# A nanobody against a glutaredoxin domain

The surface that this nanobody covers combines the edges of several helices with a short stretch of strand and the adjoining loops. It belongs to a glutaredoxin domain-containing protein from the legume tribe Phaseoleae.

Target sequence: MERITKLASQKAVVIFSKSSCGMSHAIKRLFYEQGVGPAIYELDEDTRGKEMEWALMRLGCNPSVPAVFVGGKFVGSANTVMTLHLNGSLKKMLRDAGALWL

Starting nanobody: DVQLQASGGGSVQAGGSLRLSCVASQNIDSFLVMGWYRQVPGSQRERVALITSYAAEYAGSVEGRFTISRDNAKNSIYLQMNNLKPEDSAVYYCRAVDDYEYWGQGTQVTVSS

A model of the two together, with the target as the first chain:
Amino acid sequence: MERITKLASQKAVVIFSKSSCGMSHAIKRLFYEQGVGPAIYELDEDTRGKEMEWALMRLGCNPSVPAVFVGGKFVGSANTVMTLHLNGSLKKMLRDAGALWL
Amino acid sequence: DVQLQASGGGSVQAGGSLRLSCVASQNIDSFLVMGWYRQVPGSQRERVALITSYAAEYAGSVEGRFTISRDNAKNSIYLQMNNLKPEDSAVYYCRAVDDYEYWGQGTQVTVSS
């Protein structure tokens, strides 16, 4: 868990993902369309990827990816992020975290 | 050491309501996620609801009937349980996660028909 929190604090938006995961690609695209450049950690390409998957599953991510952090705080998985996007809350969160400056 | 104190359980008739409370010994903003789990004897604990600083998620079996909430000033989370059914009878546990995982002591919920 400590590695997850350390990596998640390094940028305004951090996404844990797998290069093989279609939902991970959809969430990355969503953030790019908002004008955000998130830090991406591809767990299927990381030697410690399995440990990080177990940690994300303990947070309640099932499946383990995508897992999104904003401002160092855990937001949730794909369904939660999409819900926040559709109701307008995601844009506010991104501004508050300094990821959007307009 | 982190302590979680769960309360608010009891016995009610089907269709009734209960509100569970969980008080943490520290500021709940320090946790990545908090939530409620439940367990029937002989079964594994199952997730009921999760809450982060930004959002809540629910198990499908309780969605629309249960509401999880936070009160940062009281270092607490709550579970409002409406339209209770006999199958909701279980011991309910509060959980919090930072670098470690913490569990509260359970509170019994019994729903009779």

Residues are numbered sequentially along each chain, not by an antibody scheme. All structures and effects on binding are a computational model's plausible guesses, not measurements. Each trial alters the best design so far, the incumbent, and only an improvement is carried forward.

## CDR1, CDR3 and their neighbors

Trial 1 makes the substitution D98A in CDR3, where Asp98 only grazes target Met1. Carrying D98A, the nanobody is predicted to bind about as well as the incumbent, which stays. Ala98 is equally peripheral, and neighboring binder Asp99 loses its contact with target Glu2 to no evident benefit.

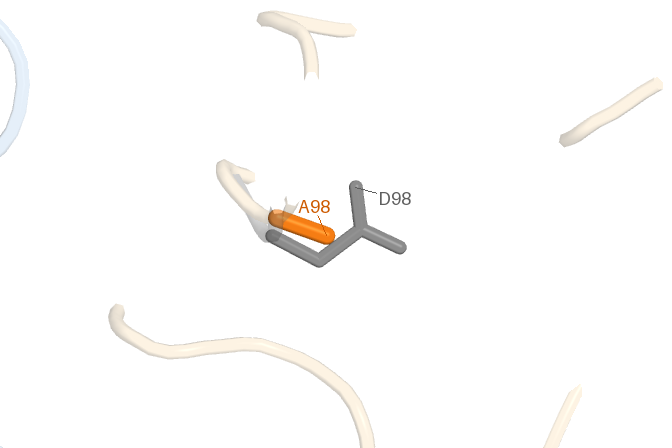
D98A is shown with no target residue near enough to draw; in the close-ups, old side chains are gray, new ones orange and target residues blue. Throughout, dashed lines are the polar contacts of just the one model drawn; some don't hold up in repeat predictions, and the text doesn't count them.

Trial 2 introduces D29T in CDR1, where the backbone of Asp29 hydrogen-bonds to target Lys73. The binder bearing D29T is predicted to underperform the incumbent. Its placement on the target is uncertain. Branched threonine may disturb the loop backbone, or the lost negative charge may have complemented the lysine.

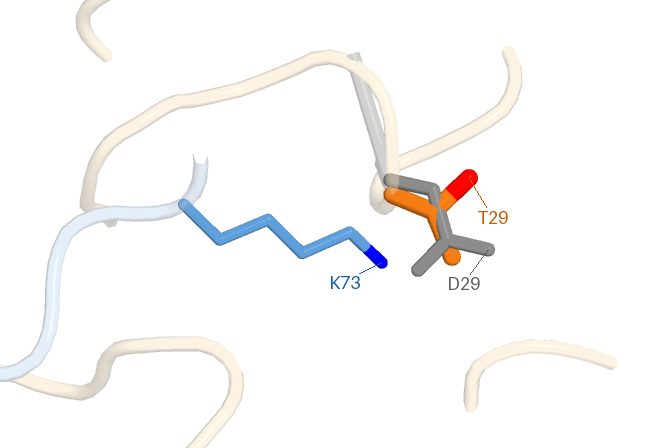
D29T is shown beside target Lys73.

Trial 3 combines A55T and D99K. Binder Ala55 lightly brushes target Val75 and Thr80, while Asp99 rests against the like-charged target Glu2. After these substitutions, the predicted affinity is much lower. No reliable complex emerges. Lysine might seem a natural partner for glutamate, but its effect cannot be separated from that of enlarging residue 55.

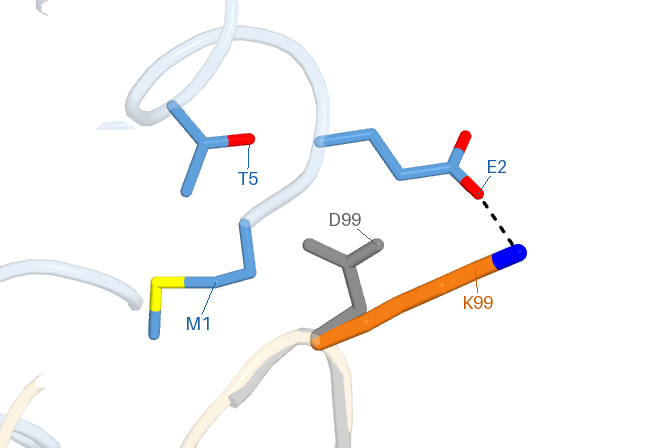
D99K is shown with target Met1, Glu2 and Thr5.

Trial 4 tests L32F in CDR1, where Leu32 nestles against target Met1, Thr5 and Leu59. For L32F, the computed binding verdict is unfavorable. The new contacts cannot be assigned with confidence, but a broad, rigid ring may fit poorly in the space that leucine occupies.

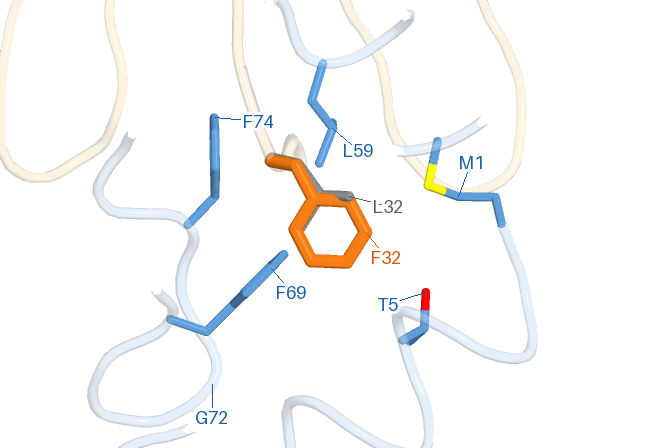
L32F is shown among target residues including Met1, Thr5, Leu59, Phe69 and Phe74.

Trial 5 pairs L32K, at that same largely nonpolar contact, with L50F in CDR2, where Leu50 just reaches target Leu59 and Gly60. Carrying both, the nanobody is expected to be a far weaker binder than the incumbent. Its binding geometry is unresolved. Burying a charged lysine is a plausible cost, although the trial isolates neither substitution.

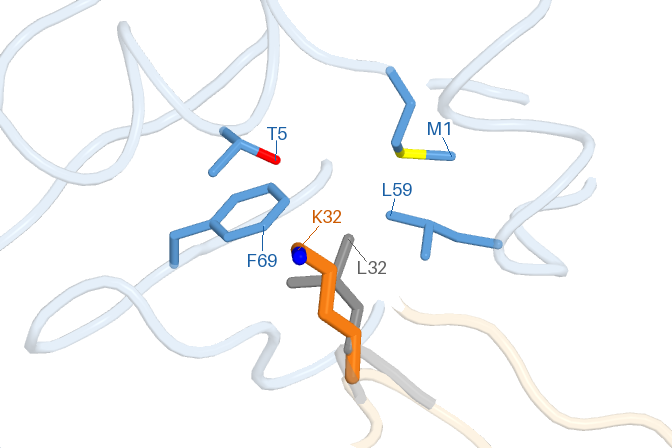
L32K is shown with target Met1, Thr5, Leu59 and Phe69.

Trial 6 makes D99L, replacing the aspartate that lies against target Glu2. The binder bearing D99L outperforms the incumbent in the prediction and takes its place. Leu99 lies against target Met1 and Glu2. With the loop in this arrangement, leucine probably helps by exchanging charge repulsion for nonpolar contact.

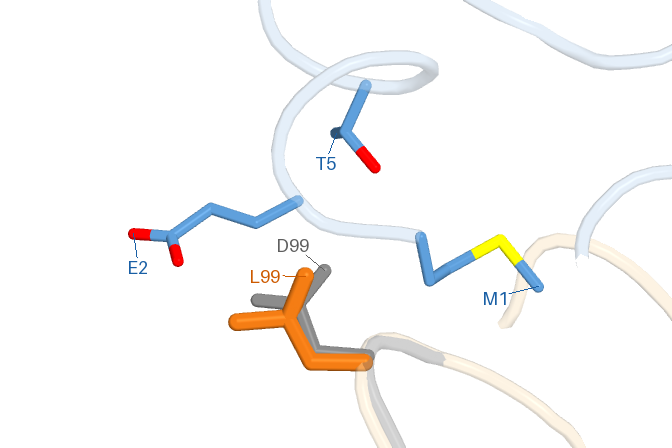
D99L is shown with target Met1, Glu2 and Thr5.

## CDR2 and the target's exposed backbone

Trial 7 adds T52I and Y54E to the D99L incumbent. Binder Thr52 lies against target Phe74 and Val75 and hydrogen-bonds to their backbone. Binder Tyr54 hydrogen-bonds to the backbone of target Val70 and sits among Val70, Lys73, Val75 and Met93. After the pair, the modelled affinity is much lower. The complex cannot be placed reliably. Glutamate is probably a poor substitute for an aromatic ring in these surroundings, but either substitution could be responsible.

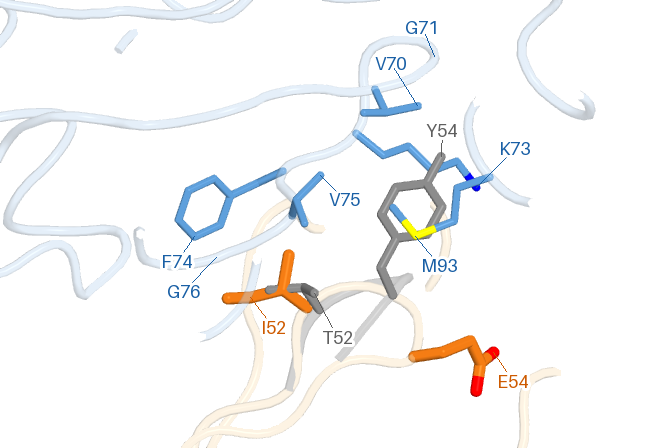
Y54E and T52I are laid onto the earlier design's pose, with target residues including Val70, Lys73, Phe74, Val75 and Met93.

Trial 8 changes only the backbone-binding threonine, with T52K. Here the predicted binding verdict is strongly unfavorable. No dependable arrangement is found. A long, charged side chain presumably cannot reproduce the close approach of threonine's hydroxyl to the target backbone.

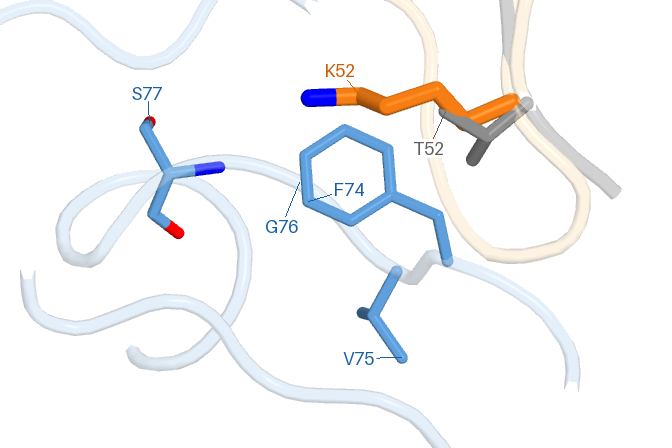
T52K is laid onto the earlier design's pose, beside target Phe74, Val75, Gly76 and Ser77.

Trial 9 tests T52I alone, at the same contact with target Phe74 and Val75. Carrying T52I, the nanobody is predicted to bind far more weakly than the incumbent. Its contacts are again uncertain. Isoleucine keeps threonine's branching but is larger and lacks the hydroxyl, so both replacements suggest a need for a small hydrogen-bonding residue. Because T52I suffices for a large loss, the separate effect of Y54E remains unknown.

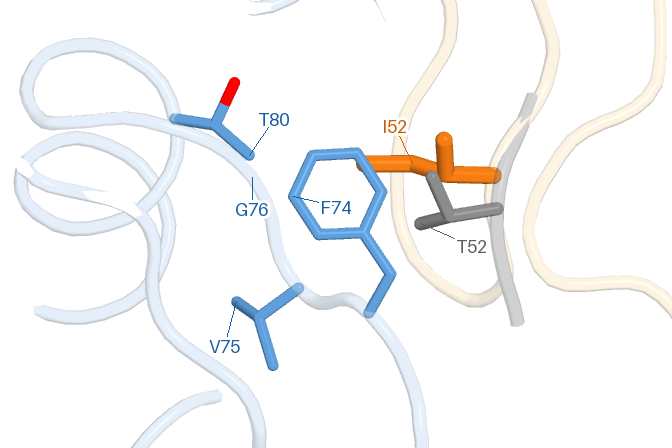
T52I is shown with target Phe74, Val75, Gly76 and Thr80.

Trial 10 introduces E57Q. Binder Glu57 hydrogen-bonds to the backbone and side chain of target Ser77, and both touches and hydrogen-bonds to Thr80. The binder bearing E57Q is predicted to fall far short of the incumbent. Gln57 merely skims target Gly60 and Thr80. Binder Thr52 also loses its hold on target Val75, and binder Ser53 parts from target Lys73. A carboxylate accepts hydrogen bonds through both oxygens, and exchanging it for an amide appears to loosen the wider loop.

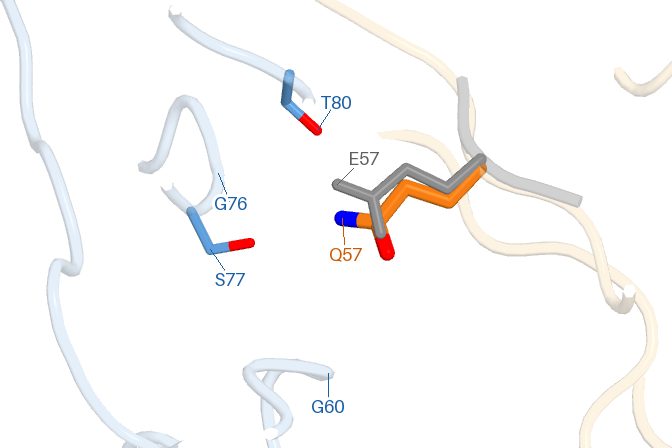
E57Q is shown with target Gly60, Gly76, Ser77 and Thr80.

Trial 11 makes S53R, where the binder's serine rests against target Lys73. After S53R, the expected affinity is much lower. The model offers no trustworthy placement, but arginine could both crowd the site and repel the lysine.

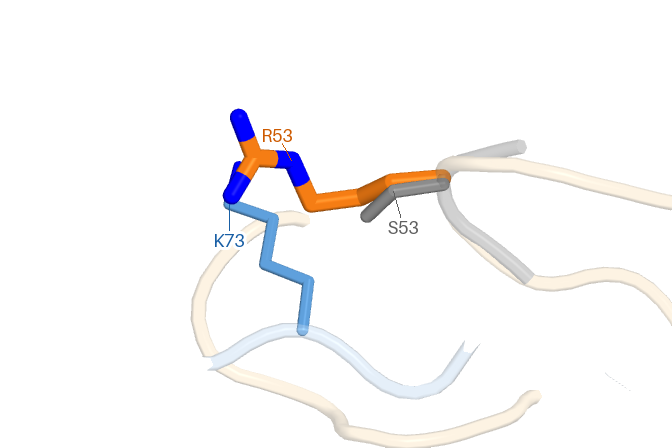
S53R is laid onto the earlier design's pose, beside target Lys73.

Trial 12 tests E57D, shortening the side chain that bonds to target Ser77 and Thr80 while preserving its charge. For E57D, the computed verdict on binding is unfavorable. Asp57 makes no lasting contact, and binder Thr52 and Ser53 lose the same contacts as with E57Q. Together, the variants suggest that both charge and reach matter, with the neutral amide the more costly replacement.

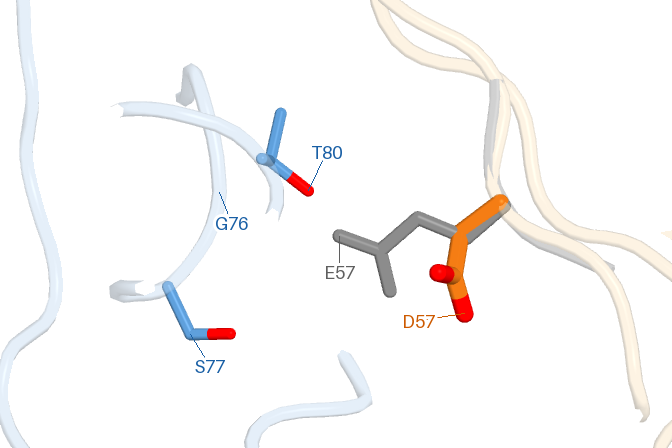
E57D is shown with target Gly76, Ser77 and Thr80.

## The patch around target Leu59 and the interface rim

Trial 13 introduces L32V; in the incumbent, Leu32 touches target Met1 and Leu59. Carrying L32V, the nanobody is expected to be a weaker binder. Val32 retains target Leu59 and meets Phe74, but loses Met1. Since smaller valine and larger phenylalanine both fare worse, leucine's shape seems to matter as well as its hydrophobicity.

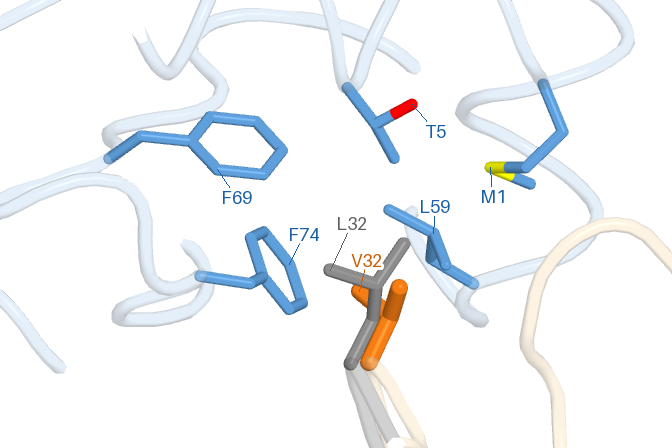
L32V is shown with target Met1, Thr5, Leu59, Phe69 and Phe74.

Trial 14 combines L50Y and D98N. Both binder residues make only glancing contact, Leu50 with target Leu59 and Gly60, and Asp98 with target Met1. The binder bearing this pair underperforms the incumbent in the model. Tyr50 settles against target Gly60, while Asn98 remains marginal. These contacts do not explain the loss.

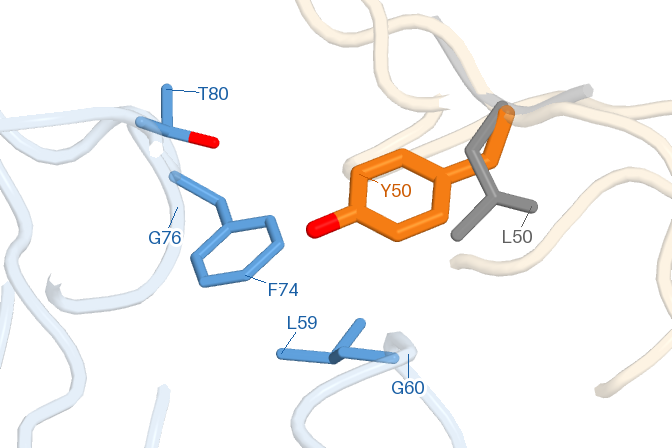
L50Y is shown with target Leu59, Gly60, Phe74, Gly76 and Thr80.

Trial 15 pairs D29S with A55L. In the incumbent, Asp29 scarcely reaches target Lys73, and Ala55 brushes target Val75, Thr80 and Leu84. After these substitutions, the predicted affinity is much lower. The bound arrangement is uncertain. As in trial 3, a larger residue 55 accompanies a large loss, which may indicate limited room, although neither trial isolates it.

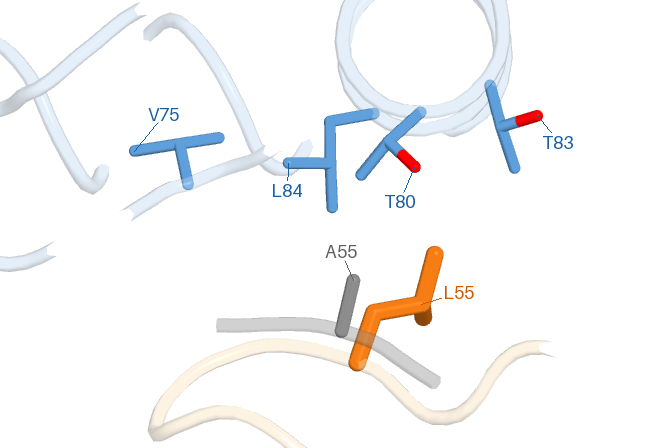
A55L is shown with target Val75, Thr80, Thr83 and Leu84.

Trial 16 combines L50F and E101V. Binder Leu50 grazes target Leu59 and Gly60, while Glu101 in CDR3 has no consistent partner on the target. For this pair, the predicted binding verdict is favorable, and both join D99L in the incumbent. Phe50 meets target Cys61, and Val101 lies against target Arg58. These gains apparently outweigh the loss of binder Thr52's hydrogen bond to target Phe74 and of binder Val97's contact with target Leu59. This comparison alone cannot divide the credit.

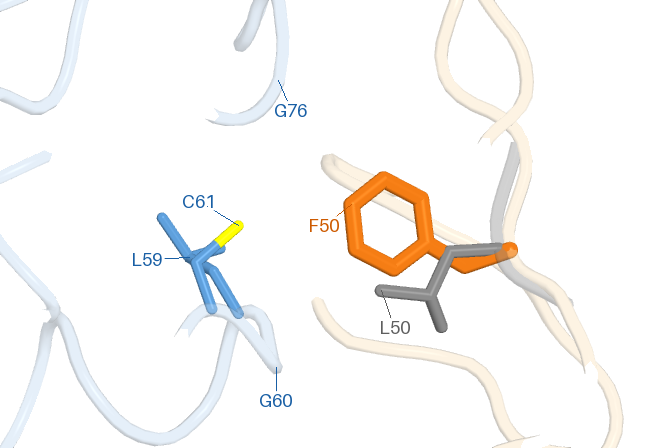
L50F is shown with target Leu59, Gly60, Cys61 and Gly76.

Trial 17 makes F50L and L99D, restoring the starting residues where Phe50 touches target Cys61 and Leu99 touches target Met1 and Glu2. Carrying both, the nanobody is predicted to be a stronger binder, and it becomes the incumbent. Leu50 rests on target Gly60, and binder Leu32 gains contact with target Phe69.

Asp99 now has different partners from those it began with. It forms a salt bridge with target Arg3 and hydrogen-bonds to the backbone of Ile4 and Thr5 and to the Thr5 side chain, while its own backbone bonds to target Arg58. Aspartate suits the exposed backbone amides at the start of a helix, and Val101 may let CDR3 shift enough to reach them.

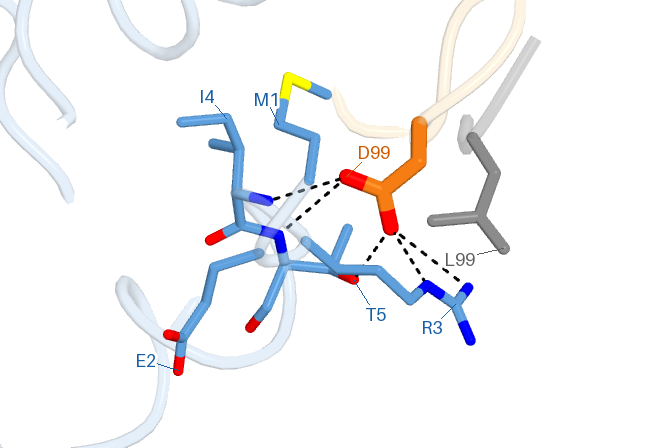
L99D is shown with target Met1, Glu2, Arg3, Ile4 and Thr5.

## The interface as a whole

The best design comes from trial 17: DVQLQASGGGSVQAGGSLRLSCVASQNIDSFLVMGWYRQVPGSQRERVALITSYAAEYAGSVEGRFTISRDNAKNSIYLQMNNLKPEDSAVYYCRAVDDYVYWGQGTQVTVSS

It differs from the start only by E101V, yet is predicted to bind far better, with a confidently modelled interface. The net gain therefore belongs to that substitution, probably acting in part through the new contacts of binder Asp99. A residue worth replacing in one setting can be valuable once a neighbor changes.

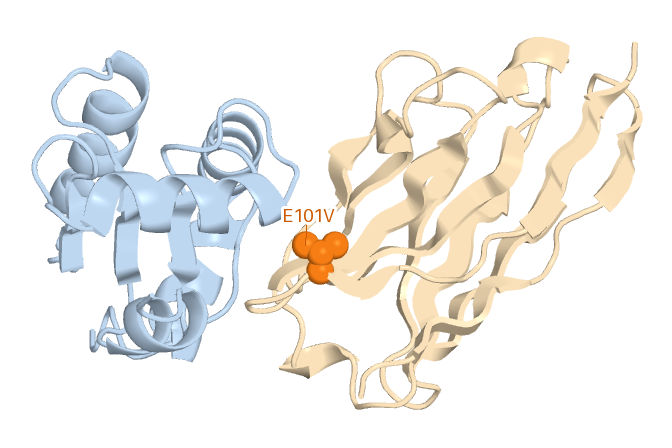
The final complex is shown with the target pale blue, the binder pale orange and the E101V side chain as orange spheres.

The predictions favor a binder that satisfies this target's exposed backbone. In CDR2, that means a small hydroxyl-bearing Thr52 against target Phe74 and Val75, and the full-length carboxylate of Glu57 at target Ser77 and Thr80. Aromatic Tyr54 bonds to target Val70, while binder Arg47 and Arg95 engage the backbone of target Gly60 and Arg58 respectively, although these three are never tested singly. Binder Leu32 supplies a medium-sized nonpolar side chain against target Leu59 and Phe69. In CDR3, nonpolar Val101 at target Arg58 is favored together with acidic Asp99 at the start of the target's first helix.

The predictions argue against resizing binder Leu32, replacing Thr52 with a larger residue lacking a hydroxyl, shortening or neutralizing Glu57, and placing threonine at 29 or arginine at 53. More tentatively, they favor keeping binder residue 55 small.